Nanobody mutations at a gp53-like C-terminal domain

The site considered here poses a problem of mixed chemistry. Its strands and loops intersperse serines and threonines with hydrophobic and charged side chains, so a binder must bury nonpolar surface while replacing the hydrogen bonds that polar groups otherwise make with water. The target is the gp53-like C-terminal domain of a putative tail fiber protein from Enterobacteriaceae, and the binder is a 120-residue nanobody. All structures and binding effects described here are computed, not observed.

Target sequence: MSFFELSGIGTDNLIAKFPNGLIIQVFRRSFVNSATVAVPVITPTTYPTPFPSGLWGVFATKSTYAQVSMSCESATSTGFNIVTVLNTGAGGAATASSAYFIALGY

Starting nanobody: DVQLVESGGGLVQAGGSLGLSCAASGTNISGDIVGWYRQAPGKQREMVATSLSNGSLVYADSAKGRFTISRDNAKNTVYLQMNSLKPEDTAVYYCNYWRDSRDVPEPDYWGQGTQVTVSS

Here is the predicted structure of the unmutated complex.
């Protein structure tokens, strides 16, 4: 018997389900960068699968050079908002970025 | 080399509709990020609509409910349908492409723009 279910190996949507109910999801998403200093841009997104009982937390690190701050906000059991804010007007800002996200829940 | 060519701009009365097209060459837009930006005289270029690599759509508040971004990957073309146009929508509209590469940073690619003028 498998001790956990694992799906999405080699894709942008990895899901690991454990017998004790823990669910870990690792996923890659693109989003729009803020183009105006201190003005946020919101890209709504979803987990690969909704958490049936609840979200514990979602975390990210950016995969690109863009000079924006990025946060995971307004998280629910189905998804969250990727929010970017341009920190400075120096240098060329890319219009979009990608990041890897990890979400834990049950 | 990547080229983006916008078309479909013109003069239109307030309340009217206009469809923009952006033909891409030198790349395959499937799986990458494409979008429409606009710049009015004396203003900074702003995002209007973006189609993300996974197919999700993002709209500026000023465009929600009135504008629709779409793409035809077989024709390597991006569209912006603009309905209920207002004089405030008057701007040069630019097509944007960003290659979502895992390996190396990629620059934005921009078209030359197409003028949209909305008269009252």
């Amino acid at each position: 018997m498998s001790f956990f279910e694992l799906s999405g190996i080699g894709t942008d949507n990895l899901i690991a389900k454990f017998p004790n109910g823990l669910i870990i999801q690792v996923f890659r998403r693109s989003f729009v960068n803020s183009a105006t200093v201190a003005v946020p841009v919101i890209t709504p997104t979803t987990y690969p699968t909704p958490f049936p009982s609840g979200l514990w937390g979602v975390f990210a690190t950016k995969s690109t050079y863009a000079q924006v701050s990025m946060s995971c906000e307004s998280a629910t059991s189905t998804g969250f908002n990727i929010v970017t804010v341009l920190n400075t007007g120096a240098g060329g800002a890319a219009t979009a970025s990608s990041a890897y996200f990890i979400a834990l829940g049950y | 080399d990547v080229q983006l060519v916008e078309s479909g701009g013109g003069l239109v009365q307030a309340g009217g509709s206009l469809g923009l097209s952006c033909a891409a060459s030198g790349t395959n837009i499937s799986g990458d990020i494409v979008g429409w930006y606009r710049q009015a005289p004396g203003k900074q270029r702003e995002m209007v609509a973006t189609s993300l690599s996974n197919g999700s759509l993002v709209y500026a508040d000023s465009a929600k409910g009135r504008f629709t971004i779409s793409r035809d990957n077989a024709k390597n073309t991006v569209y912006l349908q603009m309905n209920s146009l207002k004089p405030e929508d008057t701007a040069v509209y630019y097509c944007n492409y960003w290659r979502d590469s895992r390996d190396v940073p990629e620059p934005d690619y921009w078209g030359q723009g197409t003028q949209v003028t909305v008269s009252s």

Numbering is sequential along each chain. Each variant is built on the running best, initially the starting nanobody, and compared with it. Mutations are always in the binder.

1. The Asp100Ser/Pro105Phe variant is predicted to bind far less avidly than the running best. In CDR3, Asp100 forms a salt bridge with target Arg28 and a hydrogen bond to target Ser98, whereas serine only grazes Arg28. Phe105 adds packing against target Ser63, Thr64 and Tyr65, and binder Ser101 gains a backbone hydrogen bond to Arg28. The lost ion pair may outweigh these gains, but the two mutations are not separated.

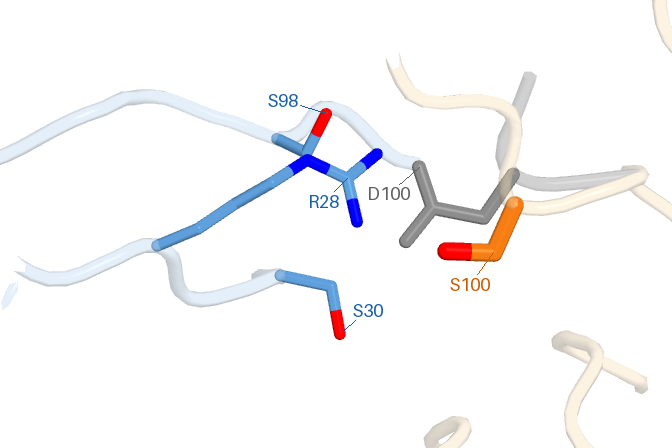
Asp100Ser with target Arg28, Ser30 and Ser98, showing the old side chain in gray, the new in orange and target residues in blue. In every panel, a dashed line is a polar contact in that particular model; some don't hold up in repeat predictions, and the text doesn't count them.

2. For Val58His, predicted affinity declines from the running best. Val58 in CDR2 packs against target Val32 and Thr43. Histidine retains Val32 and hydrogen-bonds to the backbone of target Ile42, but leaves Thr43, suggesting that a compact aliphatic group fits better.

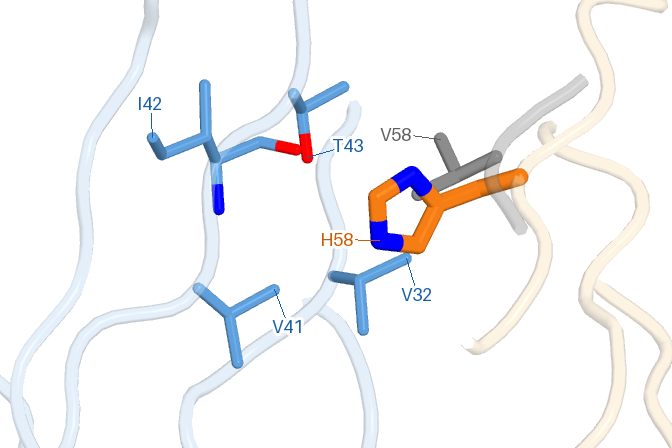
Val58His with target Val32, Val41, Ile42 and Thr43.

3. As a result of Asp100Asn, computed affinity decreases. The amide hydrogen-bonds to target Arg28 and Ser98 but cannot form the salt bridge. Because the two side chains are nearly identical in shape, the comparison points to the value of the negative charge.

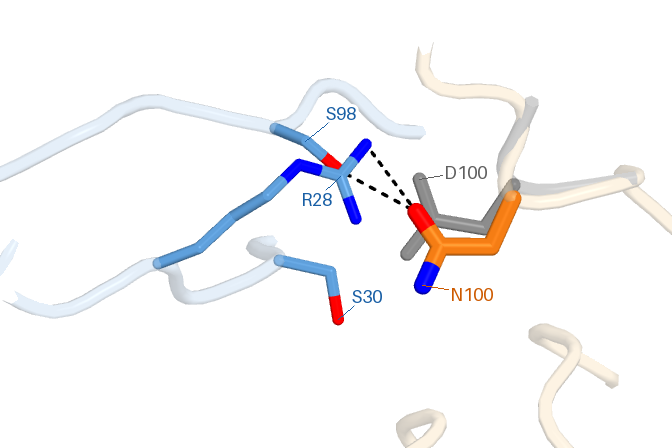
Asp100Asn with target Arg28, Ser30 and Ser98.

4. The binder with Leu52Arg is expected to bind far less avidly than the running best. Leu52 in CDR2 rests against target Ser30 and Phe31, and with arginine no reliable binding arrangement emerges. Burying a long, charged side chain here is plausibly costly.

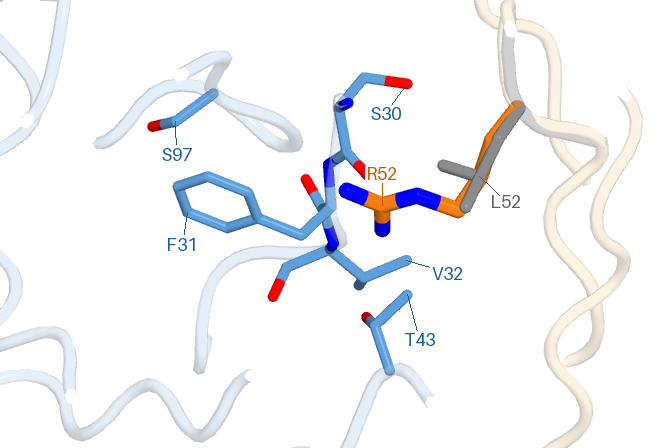
Leu52Arg overlaid on the earlier design's pose, with target Ser30, Phe31, Val32, Thr43 and Ser97.

5. The modelled interaction made by the Asn96Gly variant is much weaker than that of the running best. Asn96 in CDR3 both hydrogen-bonds to and packs against target Thr95. Glycine removes that side chain and may loosen the loop, although the variant's placement is too uncertain to establish a cause.

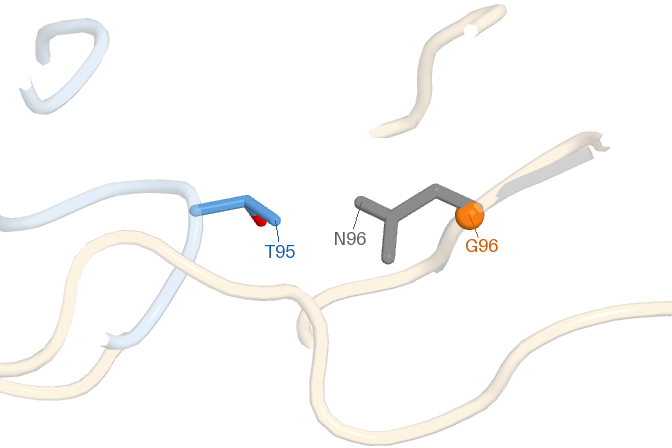
Asn96Gly overlaid on the earlier design's pose, with target Thr95.

6. The Ser53Asp variant is predicted to bind more avidly than the running best. This CDR2 position keeps a hydrogen bond to target Ser30 but loses the one made through its own backbone, and binder Ile33 and Leu52 stop packing on Ser30. These contacts do not explain the gain, though attraction to nearby target Arg28 and Arg29 may contribute. Asp53 is carried forward.

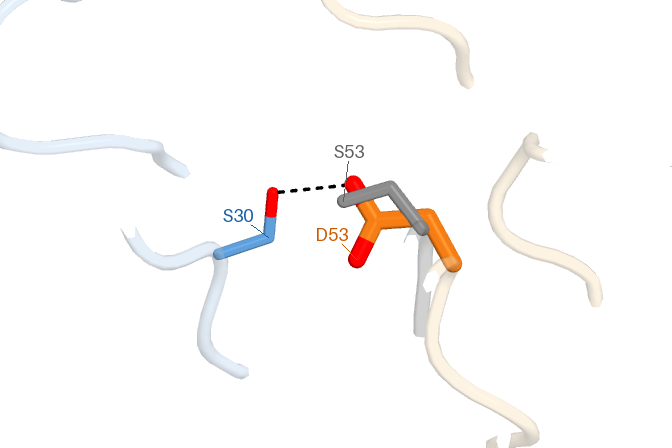
Ser53Asp with target Ser30.

7. For Asn54Tyr, predicted affinity improves over the running best. Asn54 in CDR2 has no persistent target contact, whereas tyrosine packs against target Asn13 and Arg29 and hydrogen-bonds to Asn13. A ring bearing a hydroxyl plausibly suits these polar side chains. Binder Ile33 and Leu52 regain target Ser30 and Leu52 adds target Val32, while binder Asn96 loses its packing on target Thr95. Tyr54 is retained.

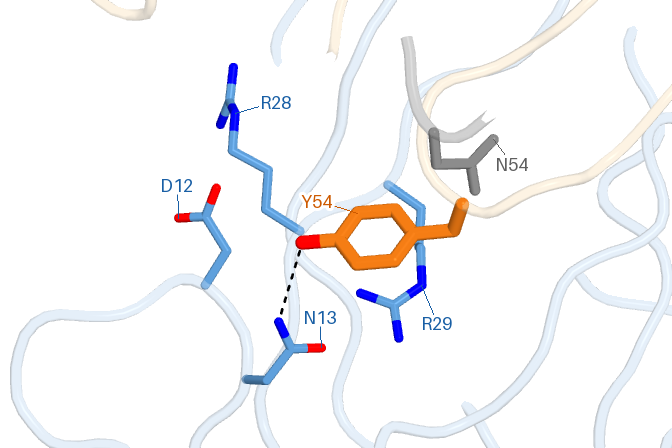
Asn54Tyr with target Asp12, Asn13, Arg28 and Arg29.

8. As a result of Ile33Phe, computed affinity decreases sharply. Ile33 in CDR1 packs on target Ser30, and phenylalanine extends to target Phe31 and Ala96 as well. However, binder Leu52 loses its packing on target Thr43, as does binder Asp100 on target Ser98. The ring may wedge its neighbors away from the surface.

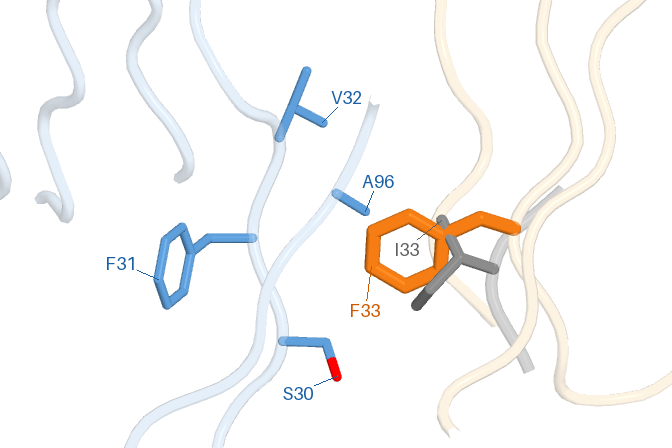
Ile33Phe with target Ser30, Phe31, Val32 and Ala96.

9. The binder with Leu52Met and Leu57Ile is expected to bind less avidly than the running best. Methionine covers the same target residues as leucine (Ser30, Phe31, Val32 and Thr43), and position 57, also in CDR2, only brushes target Pro44 in either form. Binder Tyr54 trades its hydrogen bond to target Asn13 for contacts with target Ser30 and Thr45, while binder Ile33 and Asp100 lose packing. This rearrangement may be the cost, but neither mutation can be singled out.

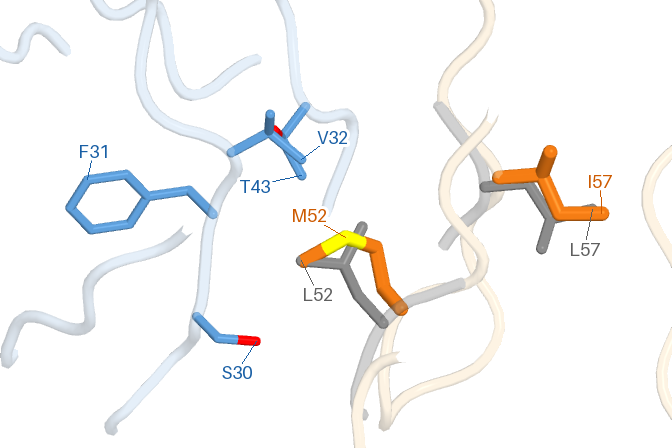
Leu52Met and Leu57Ile with target Ser30, Phe31, Val32 and Thr43.

10. The modelled interaction made by the Tyr54Ser variant loses strength against the running best. Serine keeps a hydroxyl but appears too short to reach target Asn13 and Arg29. Binder Ile33 and Leu52 also leave target Ser30, and binder Ser56 loses a hydrogen bond to the backbone of target Pro44, suggesting that tyrosine helps seat CDR2.

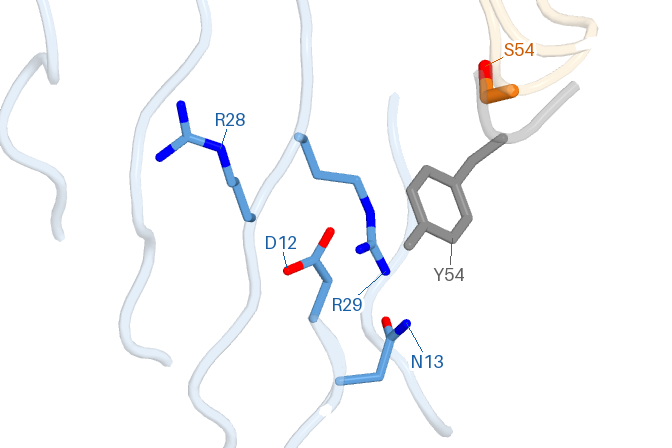
Tyr54Ser with target Asp12, Asn13, Arg28 and Arg29.

11. The Ile33Thr/Thr50Val variant is predicted to bind more avidly than the running best. Position 33 shifts its packing from target Ser30 to target Ala96, position 50 in CDR2 stays against target Val32, and binder Asp53 gains packing on target Arg29. Replacing the hydroxyl at position 50 with a methyl group should suit Val32, and the smaller Thr33 may allow a closer approach. The contributions are not separable, and both mutations are carried forward.

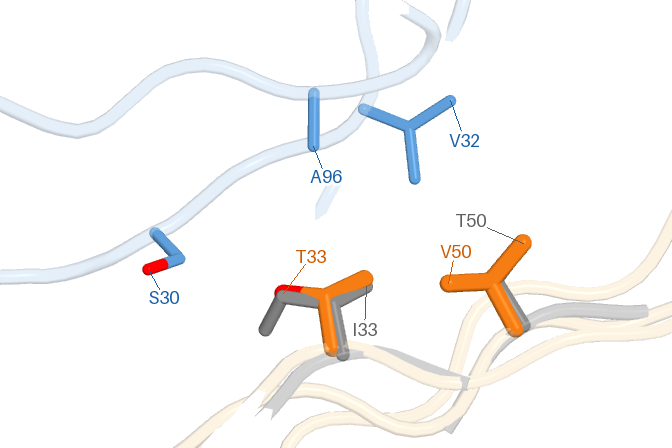
Ile33Thr and Thr50Val with target Ser30, Val32 and Ala96.

12. For Ser56Gly, predicted affinity declines steeply from the running best. Ser56 in CDR2 hydrogen-bonds to the backbone of target Pro44, while glycine makes no lasting contact. Binder Tyr54 gains contacts with target Ser30, but binder Thr33, Leu52 and Asp53 each lose packing. The serine may therefore anchor the loop.

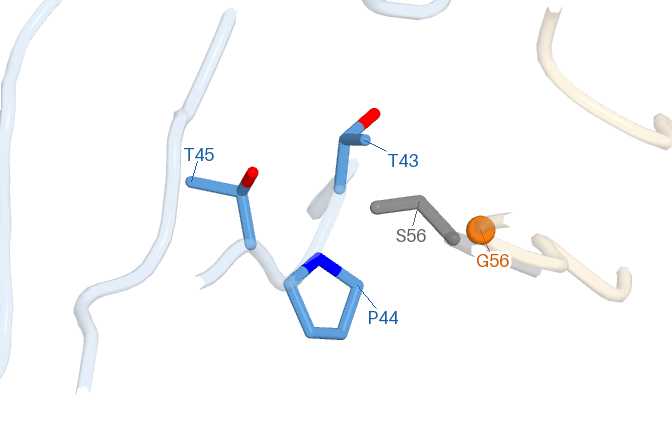
Ser56Gly with target Thr43, Pro44 and Thr45.

13. As a result of Ser56Leu, computed affinity decreases sharply. Leucine packs against target Pro44 but cannot replace the hydrogen bond, and binder Asp53 loses contacts with target Arg29 and Ser30. New packing by binder Met47 and Asn96 apparently does not compensate. Together with the glycine variant, this suggests that position 56 needs its hydroxyl.

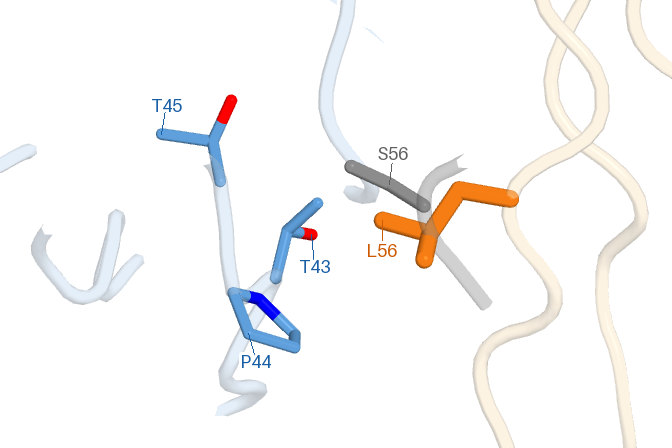
Ser56Leu with target Thr43, Pro44 and Thr45.

14. The binder with Asn96Glu is expected to bind about as avidly as the running best. Glutamate preserves the hydrogen bond to target Thr95, although binder Thr33 loses contact with target Ala96. Set beside glycine, this suggests that a hydrogen-bonding side chain matters more here than its exact length or charge. Asn96 stays.

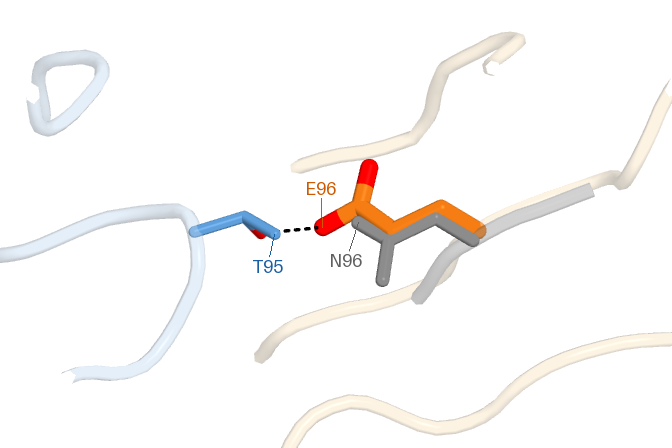
Asn96Glu with target Thr95.

15. The modelled interaction made by the Tyr54Lys variant loses strength against the running best. Lysine packs against target Asp12 and forms a salt bridge with it, but abandons target Asn13 and Arg29. Binder Thr33, Leu52 and Asp53 also lose packing. The new ion pair seems a poor exchange for the ring's contacts.

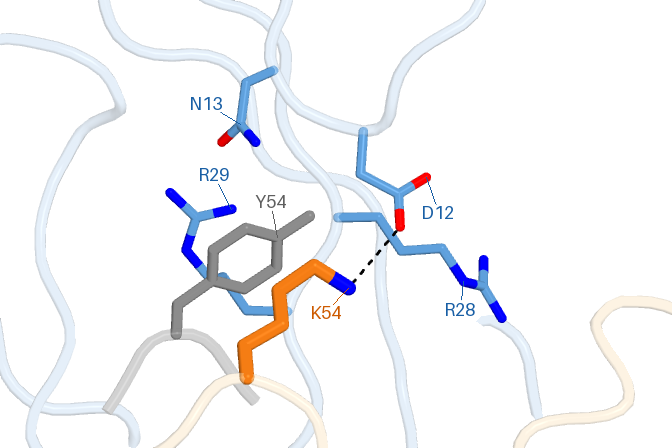
Tyr54Lys with target Asp12, Asn13, Arg28 and Arg29.

16. The Val58Phe variant is predicted to bind far less avidly than the running best. Phenylalanine keeps target Val32 and reaches target Val41 and Ile42 but, like histidine, gives up target Thr43. Binder Met47 and Asn96 gain packing, while binder Asp100 loses it. With both a polar and a nonpolar ring disfavored, shape is the likelier constraint.

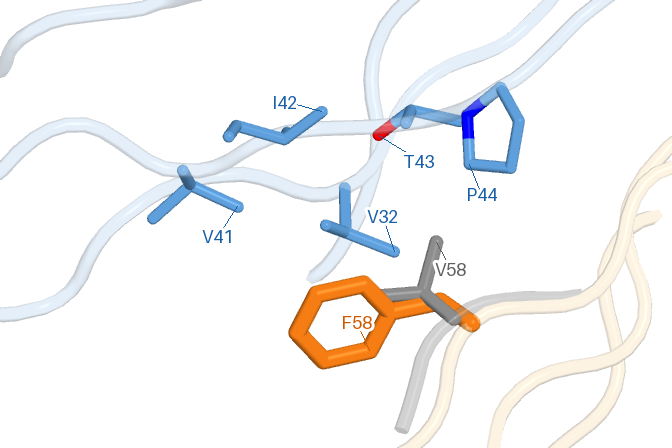
Val58Phe with target Val32, Val41, Ile42, Thr43 and Pro44.

17. For Tyr54Asn, predicted affinity declines steeply from the running best. The restored asparagine loses target Asn13 and only skims target Arg29. Binder Asp53 loses its packing on Arg29 and its hydrogen bond to the backbone of target Ser30, and binder Thr33 leaves target Ala96. The reversion supports a continuing role for tyrosine in this later background.

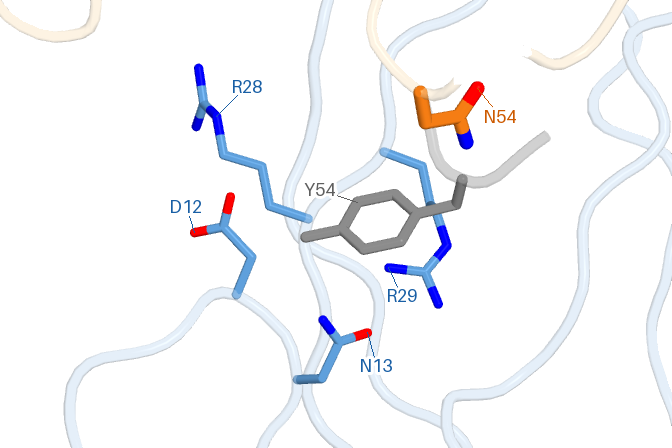
Tyr54Asn with target Asp12, Asn13, Arg28 and Arg29.

The overall best is variant 11, which carries Ile33Thr, Thr50Val, Ser53Asp and Asn54Tyr. It is predicted to bind far more strongly than the starting nanobody, and its interface is modelled with confidence.

Final nanobody: DVQLVESGGGLVQAGGSLGLSCAASGTNISGDTVGWYRQAPGKQREMVAVSLDYGSLVYADSAKGRFTISRDNAKNTVYLQMNSLKPEDTAVYYCNYWRDSRDVPEPDYWGQGTQVTVSS

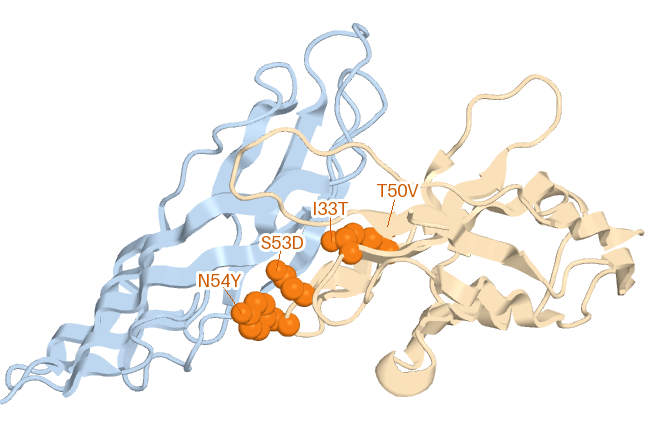
The final complex, with the target in pale blue, the binder in pale orange and side chains that differ from the start as orange spheres.

The predictions favor a binder whose CDR2 lays modestly sized aliphatic side chains (Val50, Leu52 and Val58) over target Val32 and its neighbors. Around these, they favor binder Asp53 at target Ser30, binder Tyr54 against target Asn13 and Arg29, and binder Ser56 bonded to the backbone of target Pro44. A small residue at binder position 33 fits against target Ala96, although Thr33 and Val50 are supported only as a pair.

In CDR3, the predictions favor a negative charge at position 100 opposite target Arg28, and a hydrogen-bonding side chain at position 96 for target Thr95. Other modelled contacts remain untested by mutation: binder Tyr37, Asp108 and Trp110 surround target Thr95, binder Trp98 covers target Ala96 and Ser97, and binder Arg102 and Asp103 pair with target Asp12 and Arg28, respectively.

The changes to avoid, by these predictions, are rings at binder positions 33 and 58, arginine at 52, shorter polar residues or lysine at 54, loss of the hydroxyl at 56, glycine at 96 and loss of charge at 100. Extra contacts at one position are not favored when they come at the expense of those around it.